A phenylalanine on a β-strand, surrounded by aliphatic side chains, marked the binding site on an ADP-ribosyl cyclase/cyclic ADP-ribose hydrolase from Fagales. The sequence used may represent one domain of the enzyme.

Target sequence: MSTQGASLLSSSSSSSRRWIYDVFLSFRGEDTRNSFTDHLYTALQRSGISTFRDNEKLERGKSIAPELLKAIEESRFAIVILSRNYASSTWCLDELAKIIRCMKENEMTVLPIFYKVDPSDVRNQNGTFSQAFAKHEKRLKGNTKKVQTWRAALSEVANLSEWHSQDR

Starting sequence of the 82-residue minibinder: MSERNELIKMLQKFLQAFMELLLELMDDDDDDDDDDDDDDADDDDEEIAYVLQNLLKRLFKVIKRYNRNSSSSFEEFFFFVF

Computed backbone of the complex, before any changes:
Amino acid sequence: MSTQGASLLSSSSSSSRRWIYDVFLSFRGEDTRNSFTDHLYTALQRSGISTFRDNEKLERGKSIAPELLKAIEESRFAIVILSRNYASSTWCLDELAKIIRCMKENEMTVLPIFYKVDPSDVRNQNGTFSQAFAKHEKRLKGNTKKVQTWRAALSEVANLSEWHSQDR
Amino acid sequence: MSERNELIKMLQKFLQAFMELLLELMDDDDDDDDDDDDDDADDDDEEIAYVLQNLLKRLFKVIKRYNRNSSSSFEEFFFFVF
Repeated sequence: MSTQGASLLSSSSSSSRRWIYDVFLSFRGEDTRNSFTDHLYTALQRSGISTFRDNEKLERGKSIAPELLKAIEESRFAIVILSRNYASSTWCLDELAKIIRCMKENEMTVLPIFYKVDPSDVRNQNGTFSQAFAKHEKRLKGNTKKVQTWRAALSEVANLSEWHSQDR
Repeated sequence: MSERNELIKMLQKFLQAFMELLLELMDDDDDDDDDDDDDDADDDDEEIAYVLQNLLKRLFKVIKRYNRNSSSSFEEFFFFVF
């Protein structure tokens, strides 16, 4: 009778689950806060889908926070809400690049939502996306690798919509 | 096959969540469009419904492709709404 409750407290360690969140939401708050993203977040939570929504996106203004990168890595799905001003935010673009990397390396499933934007404009960086990248290329002159990474991530996420038919 | 089933199960949860949201947006009991200055930017519920309808169409097609015995209740609801 050497067993006395130590096993009651320490049994079943927490590492059996690979993800902490079911969903990571990537979005541009300027375009969707208090509307689509809030409704979507509430609906997901009501359905028992554990969802990370980063309310601190406007807090720093510099590169993506490490805790955000960790939340992405520990999410089973990423829902990416592509909207008019999504690409004007370098933080959103850094998030997207990380999401695409997790899709390729960690088997994350990525679900793009095109909110008031045409998927082809995302894929080819046309329209408002072209304007956003003109600013980024001007501001980041000499860092073409980072801009190319962002462009590639946008094209890849738009190409995921192939499981999504465009029959309008 | 078990991994595919888990993916389908999560996609069905998304479908349910988005359908419930769409129903809430369409169940518009209060007509409070009198005095607000609706100059176009405040049609968010209709725009959200439109985006959700397109998302539901895509999710339903994906689920049906992965699952031959797709849920006919979703199909009947989709037909009624769209």

All structures and outcomes described here were computed with a structural model, and none was verified by measurement.

That phenylalanine, the target's Phe77, lay against Leu7, Met10 and Phe14 of the binder's first helix, which continued past the target's Leu40, Ala43 and Leu44. The binder's second helix ran along the target's Phe36 and the strand from Leu111 to Tyr115.

## Tryptophan at position 47

The first mutant changed glutamate 47 to tryptophan and was, in summary, a predicted setback. In the binder's second helix, Glu47 had rested against the target's Lys116. The mutant could not be placed reliably, but a bulky, uncharged ring plausibly suited the neighbourhood of a lysine less well than a carboxylate did.

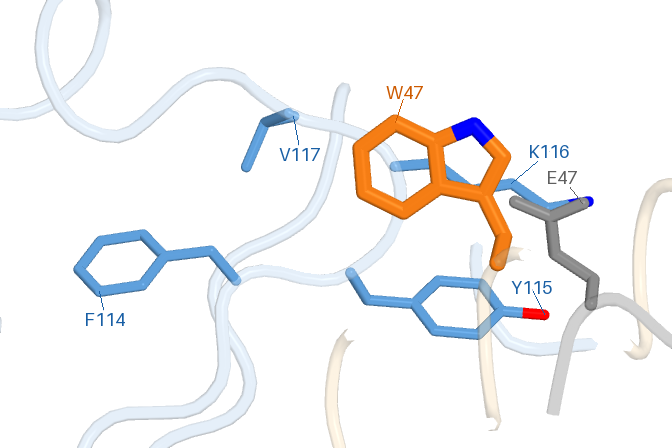
Glutamate 47 to tryptophan near the target's Tyr115 and Lys116, with the old side chain in gray, the new one in orange and target residues in blue. Dashes in these pictures mark polar contacts in a single prediction; only those that persist from model to model count as bonds in the text.

## Glutamine at position 58

Against the starting design, arginine 58 to glutamine was predicted to give a poorer binder. The arginine, in the second helix, had only grazed the target's Pro112, Phe114 and Trp163. With no dependable model of the new complex, the contacts offered no explanation.

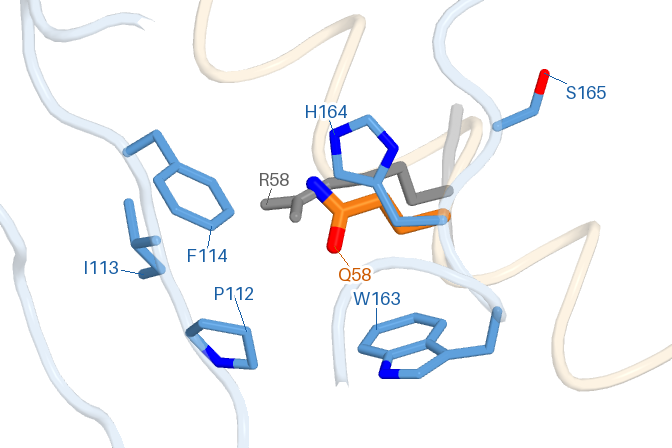
Arginine 58 to glutamine, laid onto the earlier design's pose, near the target's Pro112, Phe114 and Trp163.

## Positions 21, 52 and 55

With leucine 21 to valine, leucine 52 to isoleucine and leucine 55 to tyrosine, the computed affinity came out far behind that of the start. Leu21 had lain against the target's His39 and Ala43, Leu52 had brushed Phe36, and Leu55 had met Ile113. The mutant's position on the target was uncertain. Two β-branched residues, which favor helices less than leucine does, and a much larger ring were all possible causes.

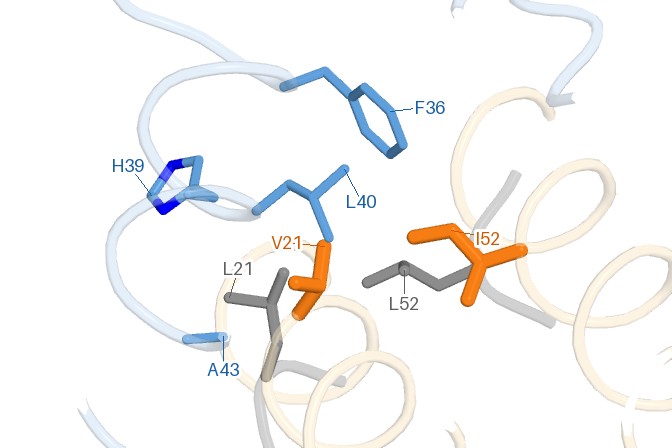
Leucine 21 to valine and leucine 52 to isoleucine, with the target's Phe36, His39, Leu40 and Ala43.

## Glutamine at position 54

Asparagine 54 to glutamine amounted to a setback in the predictions. Asn54, in the second helix, had no lasting contact with the target, and the mutant yielded no trustworthy binding geometry. Why one extra methylene mattered remained unclear.

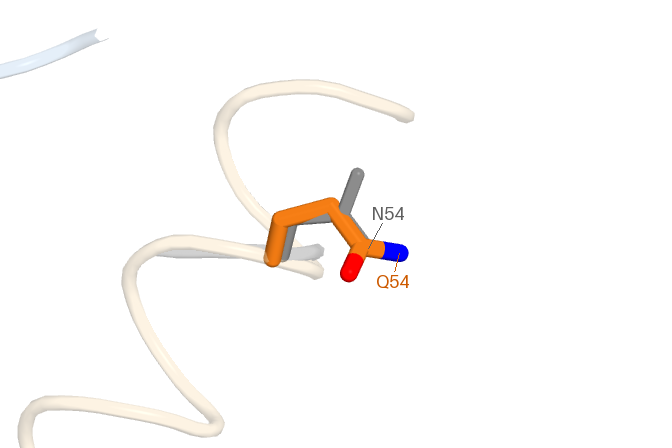
Asparagine 54 to glutamine, with no target residue near enough to be drawn.

## Positions 14, 32 and 58

Together, phenylalanine 14 to methionine, aspartate 32 to glutamine and arginine 58 to glutamine were predicted to make a better binder than the start. Met14 retained the phenylalanine's contacts with the target's Val23, Leu44, Ile49 and Phe77, giving up only Leu111. Gln58 leaned on the target's Pro112 and His164 and hydrogen-bonded to the Pro112 backbone. Loop residue 32 had no steady partner in either form. Elsewhere, the binder's Asp44 gained a salt bridge to the target's Lys116.

Since Gln58 alone had fared worse, the gain apparently depended on at least one of its companions, perhaps through a flexible methionine letting the helices settle differently. All three mutations were carried forward.

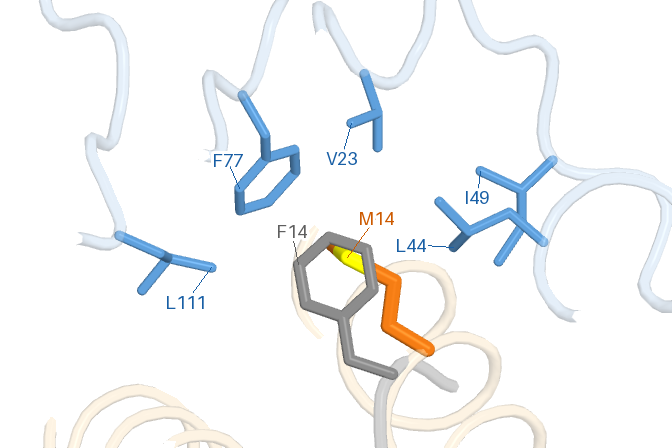
Phenylalanine 14 to methionine among the target's Val23, Leu44, Ile49, Phe77 and Leu111.

## Positions 10 and 24

For methionine 10 to phenylalanine with glutamate 24 to glutamine, the modelled affinity fell behind that of the best design so far. Phe10 added the target's Ile49 to the methionine's partners, Asp22 and Phe77. The neutral Gln24, however, could not sustain the salt bridge to the target's Arg46, and the binder's Leu7 and Ala17 each lost a contact. Either the missing charge or a rigid ring displacing the first helix could have been responsible.

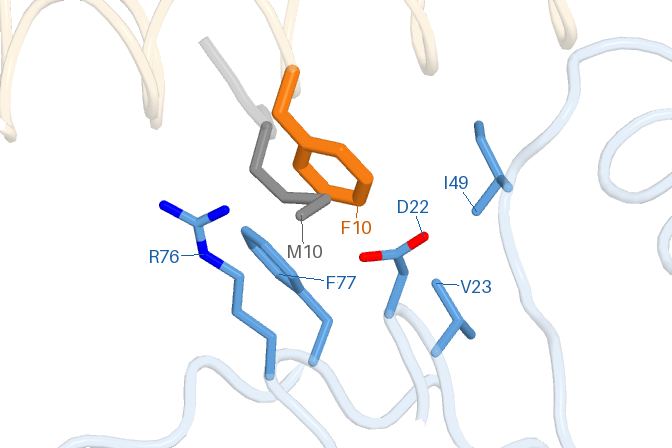
Methionine 10 to phenylalanine beside the target's Asp22, Ile49 and Phe77.

## Valine at position 52

The computed verdict on leucine 52 to valine was a setback. A faint contact with the target's Leu40 gave way to an equally faint one with Phe36. The binder's Leu21 picked up Leu40, while its Phe18 lost Leu44 and its Glu47 lost Tyr115. These scattered shifts suggested that Leu52 helped position the helices despite its small direct role.

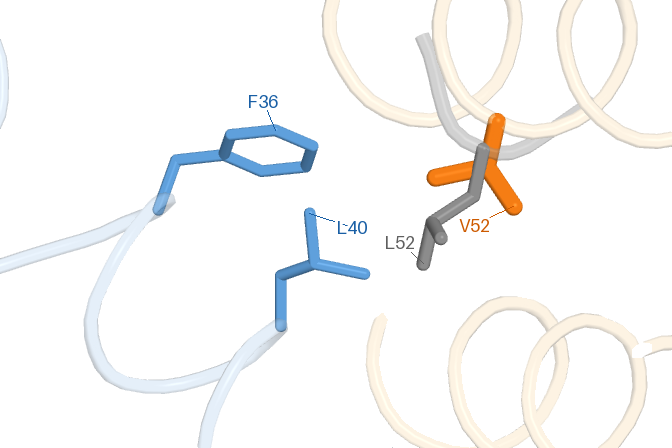
Leucine 52 to valine near the target's Phe36 and Leu40.

## Positions 25 and 44

Against the best design so far, leucine 25 to phenylalanine with aspartate 44 to glutamate was expected to strengthen binding. Leu25 had made no steady contact, whereas Phe25 reached from the first helix to the target's His39. Glu44 preserved the aspartate's hydrogen bond to the target's Tyr115 and salt bridge to Lys116, and added a hydrogen bond to Ser35. Both side chains apparently profited from longer reach, though their shares could not be separated. Both were kept.

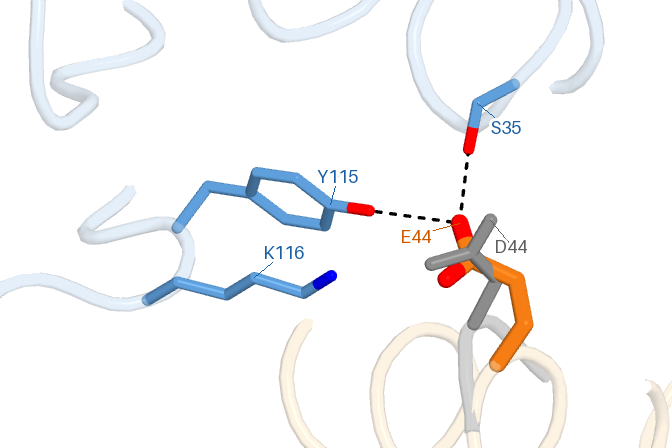
Aspartate 44 to glutamate with the target's Ser35, Tyr115 and Lys116.

## Positions 7, 10 and 14

A mutant combining leucine 7 to tyrosine, methionine 10 to isoleucine and methionine 14 to tryptophan came out far behind in predicted affinity. Tyr7 held the target's Arg76 but lost Phe77, and Ile10 only skimmed Asp22 and Phe77, where methionine had sat firmly. Trp14 extended beyond Ile49 and Phe77 to Val23, Ile79 and Leu111. Touching more residues did not ensure a better fit, and the indole may have held its neighbours away from the surface.

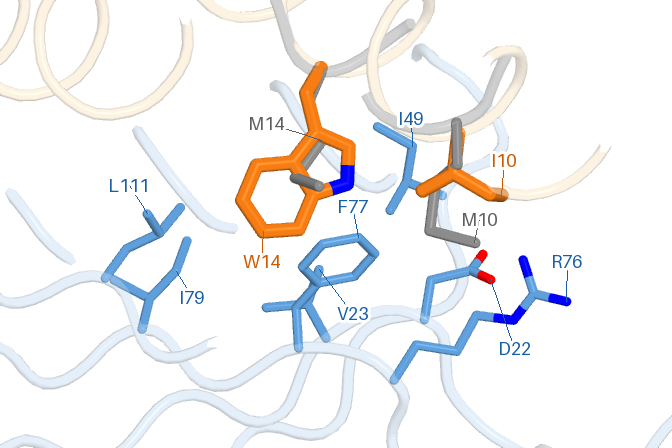
Methionine 14 to tryptophan and methionine 10 to isoleucine, with the target's Asp22, Val23, Ile49, Phe77 and Leu111.

## Leucine at position 10

Methionine 10 to leucine was, in sum, a predicted improvement. Leucine kept the target's Asp22 and Phe77 and added Trp19 and Ile49, while the binder's Glu3 came to rest against the target's Arg18. The gain belonged to this single mutation. Leucine's shape, branched farther from the backbone than isoleucine and smaller than phenylalanine, seemed to match the hollow between these residues. It was carried forward.

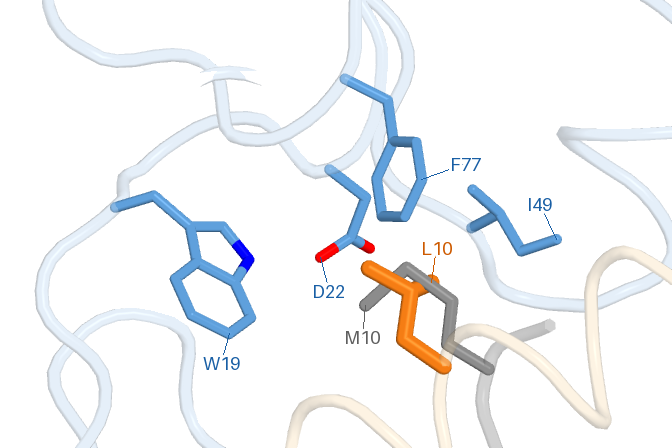
Methionine 10 to leucine among the target's Trp19, Asp22, Ile49 and Phe77.

## Positions 21 and 55

Set against the new best design, leucine 21 to isoleucine with leucine 55 to glutamine was predicted to leave a far poorer binder. Ile21 held the target's Leu40 and Ala43 but lost His39. Gln55 stayed on Ile113 and hydrogen-bonded to the Pro112 backbone, but let go of Leu111. The binder's Leu10 also lost the target's Trp19. One hydrogen bond probably could not repay placing an amide on a nonpolar patch, although the branching at position 21 may have contributed.

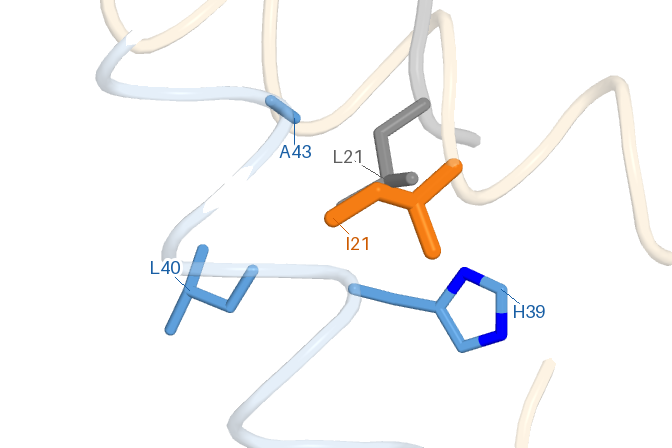
Leucine 21 to isoleucine beside the target's His39, Leu40 and Ala43.

## Positions 13, 14 and 37

After lysine 13 to methionine, methionine 14 to leucine and aspartate 37 to valine, the computed affinity came out about even. Met13 added the target's Gly48 to the existing contact with Ile49. Leu14 kept Ile49 and Phe77 but lost Val23, and loop residue 37 found no stable partner before or after. Position 14 seemed to tolerate another medium-sized nonpolar residue, unless gains and losses had cancelled. The mutations were not retained.

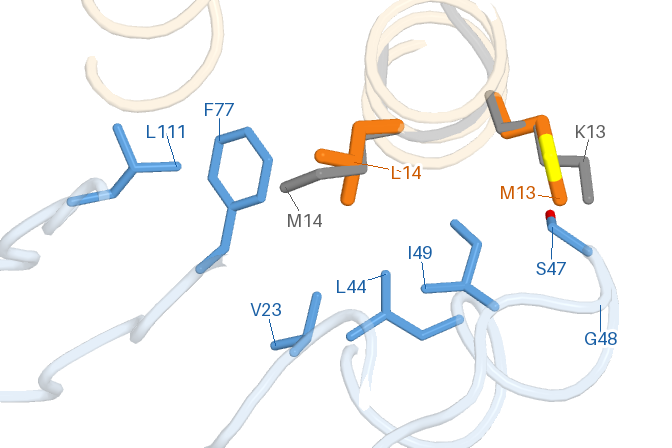
Methionine 14 to leucine and lysine 13 to methionine near the target's Val23, Gly48, Ile49 and Phe77.

## Positions 6, 47 and 61

Glutamate 6 to lysine, glutamate 47 to aspartate and lysine 61 to proline added up to a modelled setback. Lys6 traded contact with the target's Trp19 for a hydrogen bond to the Ser15 backbone. Glu47 had lain along the target's Tyr115 and Lys116 and hydrogen-bonded to the lysine's backbone, whereas the shorter Asp47 scarcely reached Lys116. Pro61 abolished a salt bridge to the target's Glu162 and may have distorted the second helix. Any of these losses could have mattered.

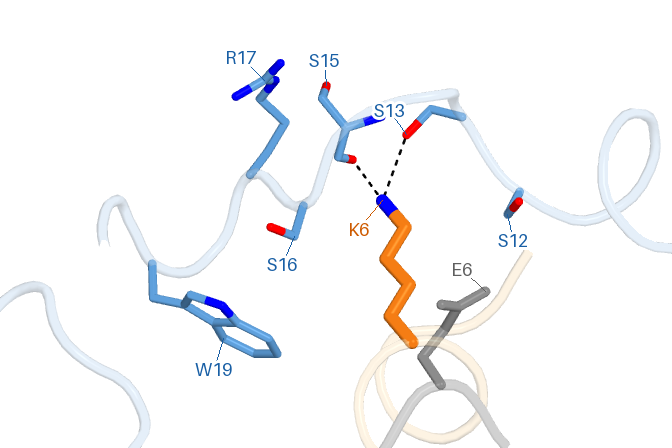
Glutamate 6 to lysine near the target's Ser15 and Trp19.

## Positions 44 and 66

Glutamate 44 to aspartate with tyrosine 66 to glutamate was predicted to leave binding essentially unchanged, and was not adopted. Asp44 lost the hydrogen bond to the target's Tyr115 but kept the salt bridge to Lys116. Glu66 merely brushed the target's Arg76, to which the tyrosine had hydrogen-bonded. Both hydrogen bonds thus appeared dispensable, hinting that Phe25 had supplied more of the earlier gain than Glu44.

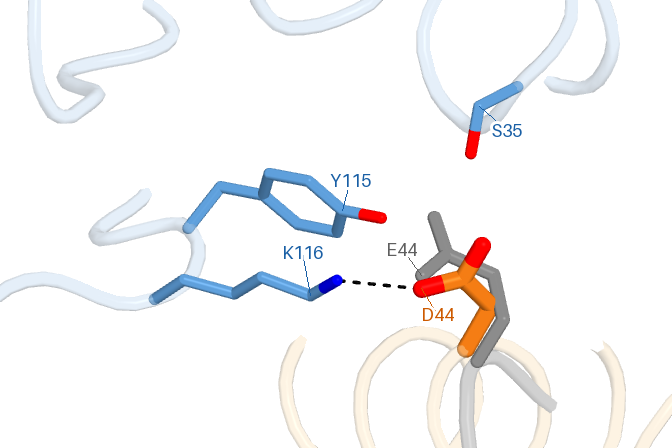
Glutamate 44 to aspartate with the target's Ser35, Tyr115 and Lys116.

## Positions 1, 10 and 58

With methionine 1 to aspartate, leucine 10 to asparagine and glutamine 58 to histidine, the expected affinity fell far behind. Residue 1 had no regular contact in either form. Asn10 hydrogen-bonded to the target's Asp22 but surrendered the packing against Trp19, Ile49 and Phe77. His58 touched the target's Leu111, Pro112, Ser161 and Trp163, yet lacked the glutamine's backbone hydrogen bond. The polar residue at position 10 was a likely culprit, though it was not tested alone.

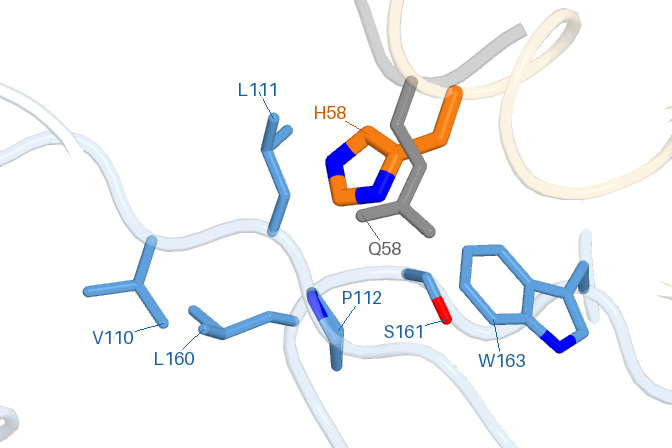
Glutamine 58 to histidine among the target's Leu111, Pro112, Ser161 and Trp163.

## The resulting design

The best design overall was the one completed by methionine 10 to leucine. It also carried Met14, Phe25, Gln32, Glu44 and Gln58, and was predicted to bind far better than the start, with a confidently modelled interface.

Final sequence: MSERNELIKLLQKMLQAFMELLLEFMDDDDDQDDDDDDDDADDEDEEIAYVLQNLLKQLFKVIKRYNRNSSSSFEEFFFFVF

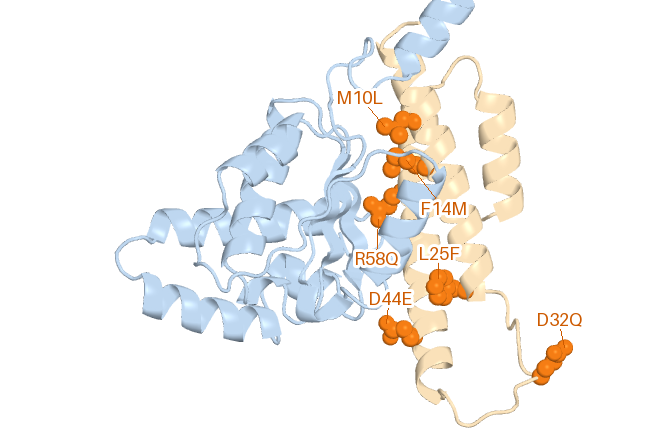
The whole final complex, with the target in pale blue, the binder in pale orange and side chains that differ from the start as orange spheres.

For this target, the predictions favored a core of well-fitted nonpolar side chains. Around the target's Phe77 and Ile49, that meant leucine at binder positions 7 and 10 and methionine, or possibly leucine, at 14. Leu21 and Phe25 covered the target's His39, with Phe18 nearby on Leu40 and Leu44, while Leu52 and Leu55 met Phe36, Leu111 and Ile113.

At the rim, the favored designs paired Glu24 with the target's Arg46, Lys61 with Glu162, and Glu47 and an acid at position 44 with Lys116. Gln58 bonded to the Pro112 backbone, but was favored only alongside Met14 and Gln32. The predictions argued against tryptophan at 47, glutamine at 54 and valine at 52. With less certainty, since these came in combinations, they also disfavored tryptophan at 14, β-branching at 10 or 21, proline at 61, and polar residues at 10 or 55 that exchanged nonpolar packing for a single hydrogen bond.